# Recognition of a glutaredoxin by a helical minibinder

The target is glutaredoxin from Pseudodesulfovibrio.

Target sequence: MAEVVIYGKPACPHTQKALNAYPEAEFRDVLASSQFLEESLHFSGGQRRIPVILKNGEPSIGFNGGS

Starting binder sequence: SVLERIIREAERMMDVVVDIFADQDVEELDSDEAISDAADEWLDSIYREMEKKARENGESEDEVRRVFLRYRSSLFEIFKRKLRERVRERR

Backbone model:
Amino acid sequence: MAEVVIYGKPACPHTQKALNAYPEAEFRDVLASSQFLEESLHFSGGQRRIPVILKNGEPSIGFNGGS
Amino acid sequence: SVLERIIREAERMMDVVVDIFADQDVEELDSDEAISDAADEWLDSIYREMEKKARENGESEDEVRRVFLRYRSSLFEIFKRKLRERVRERR
């Protein structure tokens, strides 16, 4: 598993900012995979907010206060 | 087929995906163009997933295009209708 995993959607500005900050991150597009969508919802506690960022398995919602 | 499974999965996910767009962008989803752009973003993600799975299974790009185009217009219109409804509910 990559040290940083980012769940989001491609045109989300905050998702893109997160990807730019973590160029080695694994991007998981929630729009086309039910598994990634369910994982994102699990880590956010059921919130429909993106991005969700895992750093070494620790989740956070949003990037620099934006989601 | 693998490609048609992706389409069926997209259909099953549609309501939750529409809610994600509506929750994130309610104020920006104020025109037909914005609604269409959101639907296009969703369909682009589906197409990319189909391309990925086709490569993994040795299927051609022509087959991906053929399957996608069979369903694209229906998915586009249904998604837009649902998204308009969700945006109106939130305003």

All structures and binding effects described here were predicted by computation, and none is an experimental finding.

## Helix 1 along the target surface

The first step combined M13I and Q24N in binder helix 1 with E49H in helix 2. M13 had lain against target A32, S33, S34 and L37, Q24 had touched target I50, and E49 had grazed target A32. Predicted binding was essentially unchanged, so the starting design remained the current lead. I13 kept only S34 and L37, N24 added hydrogen bonds to the backbone of target R48 and I50, and H49 settled against A32. Gains and losses may have cancelled.

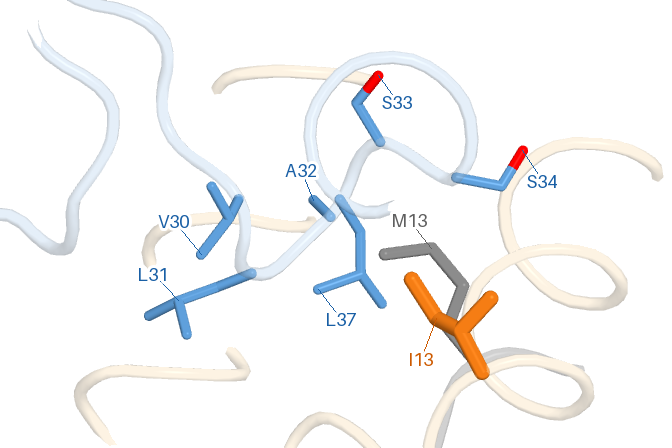
M13I beside target A32, S33, S34 and L37, with the old side chain gray, the new one orange and target residues blue. In every panel, a dashed line is a polar contact in that particular model; the text follows the consensus of the predictions, so the two can differ.

Next came F21Y and Q24F in helix 1, where F21 had rested on target K9 and L31, and Q24 on I50. The predicted effect was strongly negative. Y21 kept the same partners and F24 also reached target S67. Target R48, however, lost its contact with binder I20 and its salt bridge with D23, pairing with D19 instead. The added bulk may have disturbed the fit along this loop.

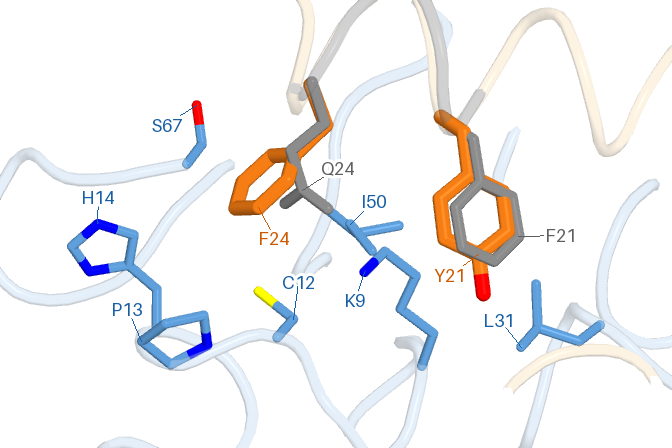
Q24F and F21Y near target K9, L31, I50 and S67.

M13F, V16I and V17P altered the middle of helix 1, where M13 had covered target A32 to S34 and L37, V16 had touched L37, and V17 had met L31. The variant was a far poorer predicted binder and could not be reliably placed on the target. Proline, which interrupts helical hydrogen bonding, was a plausible cause, though crowding by the two larger side chains was also possible.

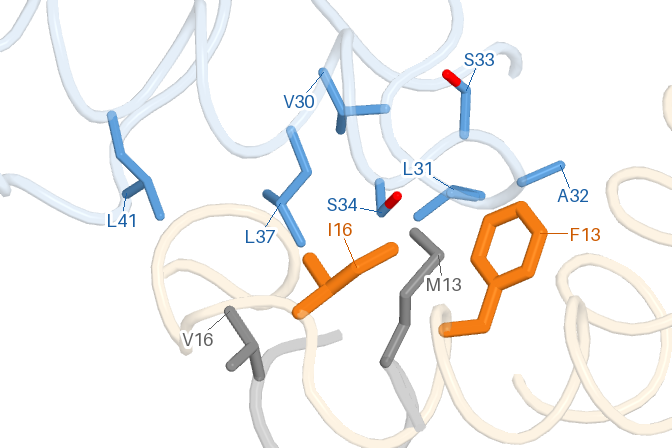
M13F and V16I near target S34 and L37, with the variant laid onto the earlier design's pose.

The following step paired V17Y with R48I in helix 2. V17 had touched target L31, and binder R48 had formed a salt bridge with target D29. Predicted binding held level, and neither edit was kept. Y17 lay against target V30, L31 and L37 and hydrogen-bonded to the V30 backbone, while binder R12 gained a salt bridge with target E38. These gains perhaps offset the lost D29 pairing and the reduced reach of M13.

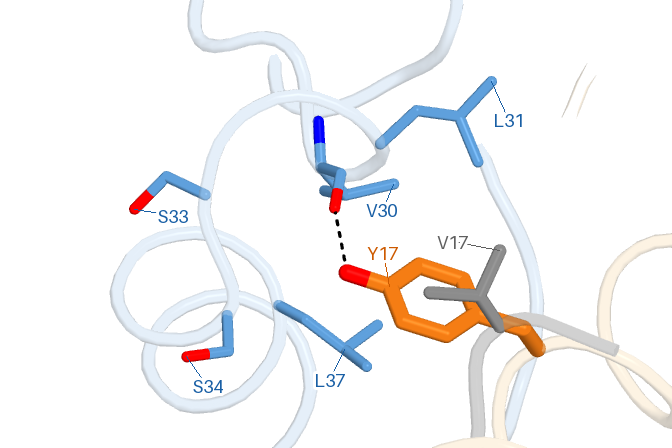
V17Y beside target V30, L31 and L37.

## Polar contacts and the rim of the site

E41D and S45E both fell in helix 2. E41 had formed a salt bridge with target K9, hydrogen-bonded to the A11 backbone and leaned on L31, while S45 had hydrogen-bonded to target D29 and also touched L31. This pair was predicted to impair binding severely, and no dependable arrangement of the complex emerged. Aspartate was probably too short to bridge K9 and A11, and a glutamate beside D29 would have brought like charges together.

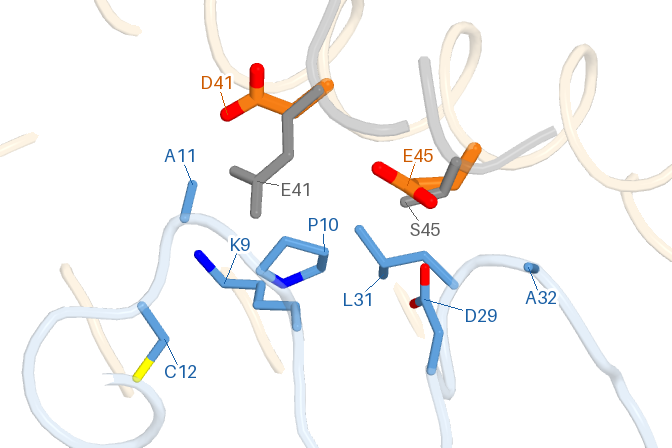
S45E and E41D near target K9, A11, D29 and L31.

E9R, I46V and R90S placed an edit in each helix. E9 had hydrogen-bonded to target S34, I46 had brushed target A32, and R90 had sat near the like charge of target R48. Predicted binding was weaker. R9 touched S34 without the hydrogen bond, V46 and S90 had no lasting partners, and M13 slipped off A32 to S34. Any relief of repulsion was apparently outweighed by losses around S34.

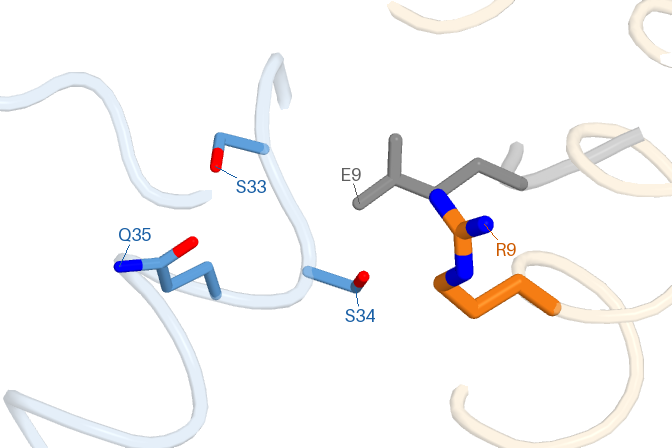
E9R beside target S33, S34 and Q35.

E9A and I20V then shortened the helix 1 side chains that had met target S34 and R48, respectively. The result was a much poorer predicted binder. A9 no longer held S34, and although V20 still touched R48, binder V17 lost target L31. As with arginine at position 9, the missing hydrogen bond may have mattered, but so may the smaller side chain at 20.

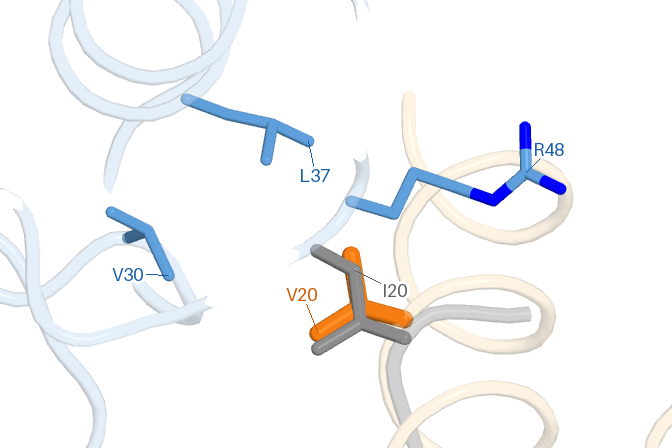
I20V near target V30, L37 and R48.

Another step brought together D19L, Q24I and E41D. D19 had lain against target R48, Q24 against I50, and E41 against K9, A11 and L31. Predicted binding was much weaker. L19 and I24 kept their partners, but D41 merely touched A11 and the binder shifted. Binder W42 lost its hydrogen bond to the L31 backbone, and binder R48 its salt bridge with D29. Shortening E41 may have loosened helix 2 more widely.

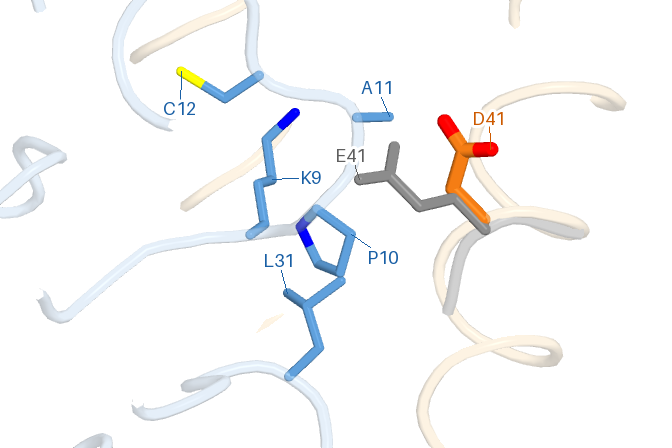
E41D near target K9, A11 and L31.

## Helix 1 and the target's L37 and I50

E11R was then tried with M13I and Q24N. E11 had no regular partner on the target, M13 had spanned A32 to S34 and L37, and Q24 had touched I50. The combination was predicted to improve binding and became the current lead. I13 rested on S34 and L37, while N24 hydrogen-bonded to the backbone of target R48 and I50 and touched R49 and I50. Its short amide seemed well suited to that loop. Yet M13I and Q24N had brought no gain alongside E49H, and R11 stayed clear of the target, so contacts did not fully explain the difference.

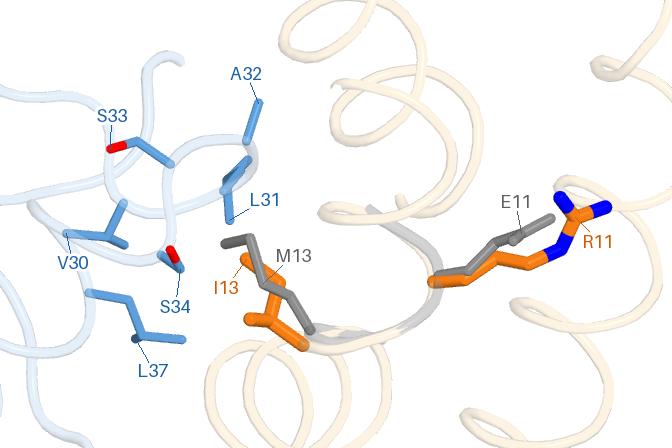
M13I and E11R, with target S34 and L37 among the residues drawn.

On this new background, I13M and V16T changed two neighbours of target L37, of which I13 had also touched S34. The predicted effect was neutral, and the edits were dropped. M13 regained A32 and S33, and T16, similar in shape to valine, kept L37. This suggested that isoleucine at 13 was not essential to the earlier gain.

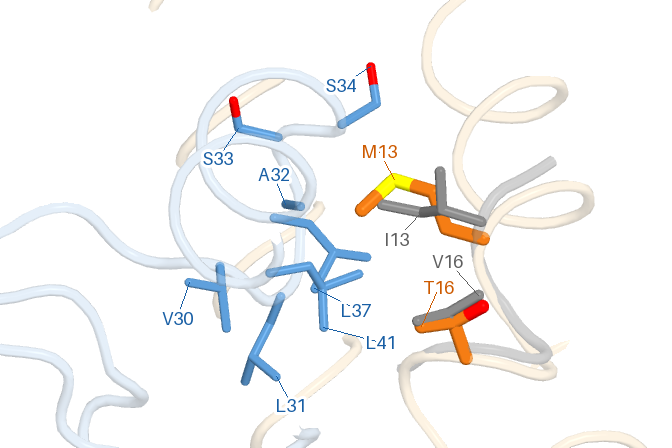
I13M and V16T near target A32, S33, S34 and L37.

## Helices 2 and 3 and the target loop around A11

E49H was combined with L69E and S74E in helix 3. E49 had only skimmed target A32, and the other two had made no lasting contact. Predicted binding stayed about the same, as did the current lead. H49 and binder I13 both met A32, while the new glutamates remained outside the interface. Extra contact with this small alanine seemed to add little.

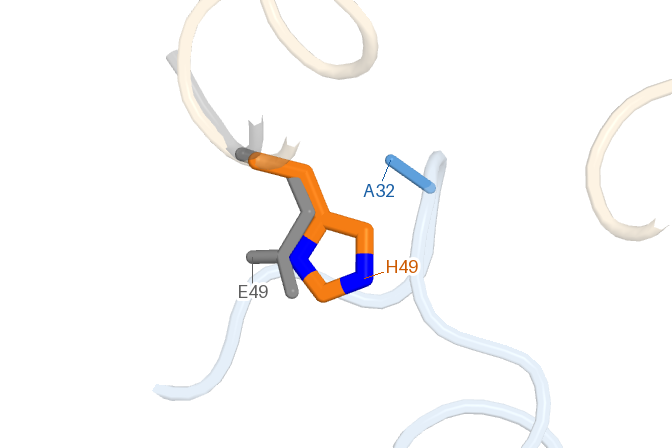
E49H beside target A32.

D23E and E41L altered the acids that had formed salt bridges with target R48 and K9, respectively. The predicted effect was negative. E23 touched R48 without a salt bridge, a role that passed to binder D19. L41 lay against target P10 and A11, but a hydrocarbon side chain could neither pair with K9 nor accept a backbone hydrogen bond, which likely contributed.

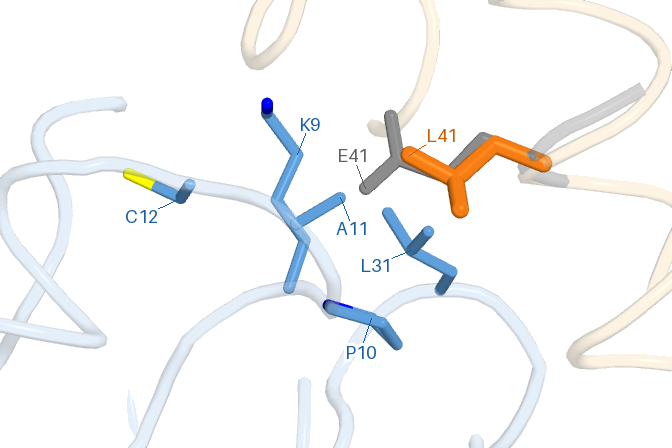
E41L near target K9, P10 and A11.

D25W, in helix 1, and E41Q replaced the acids that had both paired with target K9. This variant was a poorer predicted binder than the current lead. W25 spread across target K9, C12 and I50, while binder N24 lost its hold on R49 and I50. Q41 hydrogen-bonded to K9 but not to the A11 backbone. The lysine probably needed a countercharge, and tryptophan may have displaced N24.

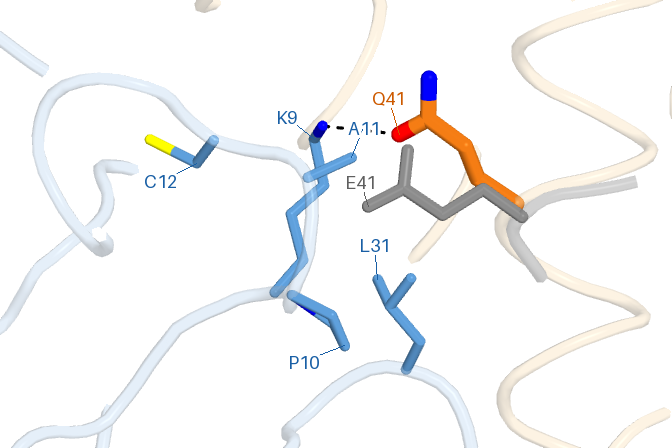
E41Q near target K9 and A11.

## Outlying positions and the surface around K9 and L31

V26L in helix 1 and Y47R in helix 2 changed residues that had not engaged the target. Predicted binding was stronger, and this variant became the current lead. Neither new side chain engaged it either, so contacts offered no explanation. Both residues favor helices more than those they replaced, and an effect on the binder's own fold was conceivable.

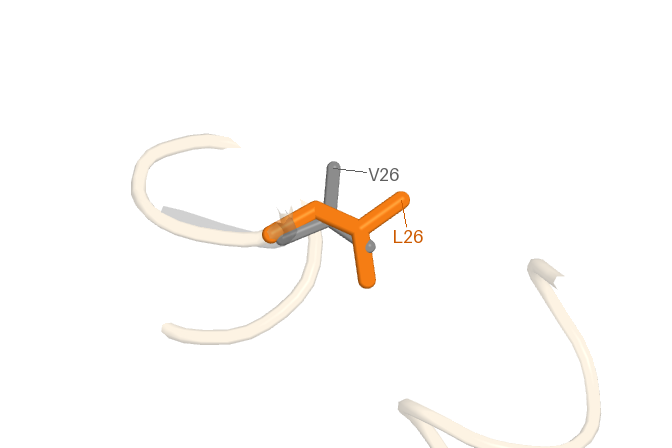
V26L, with no target residue close enough to be drawn.

E41K, S45Q and R90A followed. E41 had held target K9, A11 and L31, S45 had met D29 and L31, and R90 had been close to target R48. The edits were predicted to impair binding greatly, leaving the binder's placement uncertain. Lysine at 41 would have faced the like charge of K9, and glutamine may have been too long for the space beside D29.

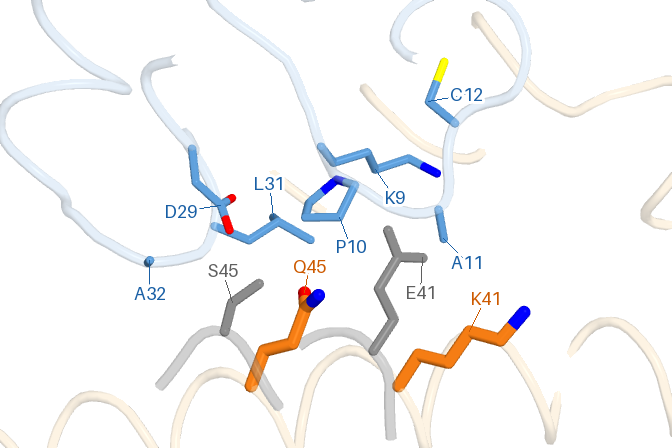
E41K and S45Q near target K9, A11, D29 and L31.

F21W and N24M enlarged the residue resting on target K9 and L31 and the one bonded to the backbone of target R48 and I50. The predicted effect was sharply negative. W21 kept its partners, but binder E41 lost L31. M24 touched target R49, I50 and S67 without the backbone hydrogen bonds. Extra bulk again appeared to be a poor substitute for a close fit.

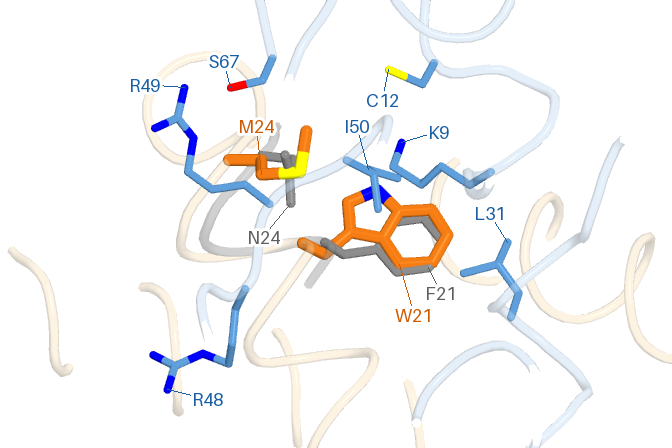
N24M and F21W near target K9, L31, R48 and I50.

D19E, F21E and I46N changed residues that had touched target R48, K9 and L31, and, lightly, A32. Predicted binding was far weaker, with no credible placement on the target. Exchanging an aromatic ring for a charge beside the hydrophobic L31 was a likely cause, although that edit was never isolated.

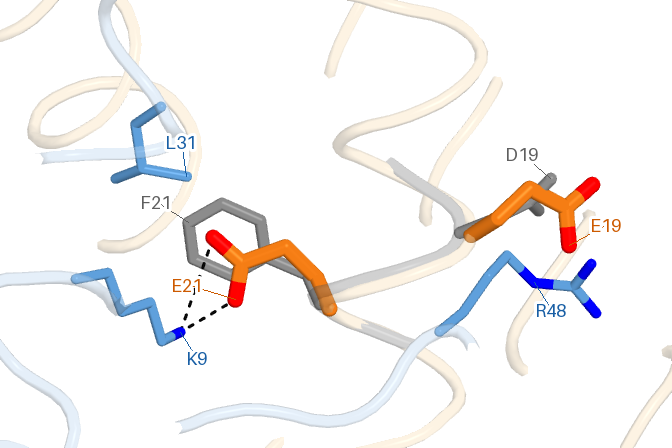
F21E and D19E near target K9, L31 and R48.

## What the target favors

The best design carried E11R, M13I, Q24N, V26L and Y47R, and was a far better predicted binder than the starting one.

Final binder sequence: SVLERIIREARRIMDVVVDIFADNDLEELDSDEAISDAADEWLDSIRREMEKKARENGESEDEVRRVFLRYRSSLFEIFKRKLRERVRERR

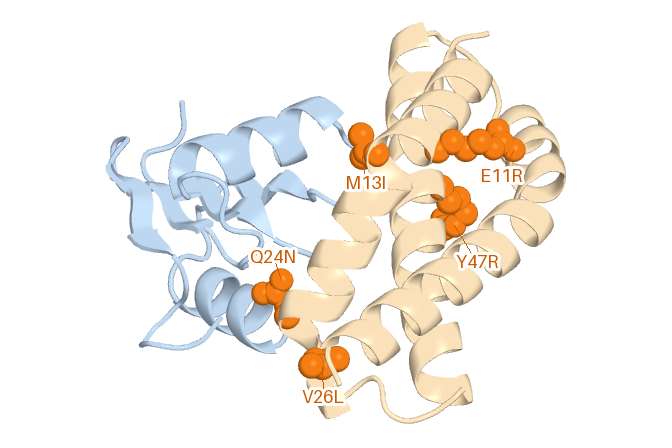
The final complex, with the target pale blue, the binder pale orange and side chains that differ from the start as orange spheres.

The predictions favored a hydrophobic centre, with binder V17, F21 and W42 around target L31 and medium-sized side chains at 13 and 16 against L37. Around it they favored polar groups of the right length: E41 and D25 for target K9, S45 for D29, E9 for S34, D23 for target R48, and N24 for the backbone of target R48 and I50. Positions 13, 16 and 49 tolerated some variation, as did tyrosine at 17 combined with the loss of binder R48.

Since edits always came in groups, the cautions apply to combinations. The predictions disfavored every variant that replaced E9, F21 or E41, lengthened S45, put a hydrophobic residue at 24 or introduced proline into helix 1.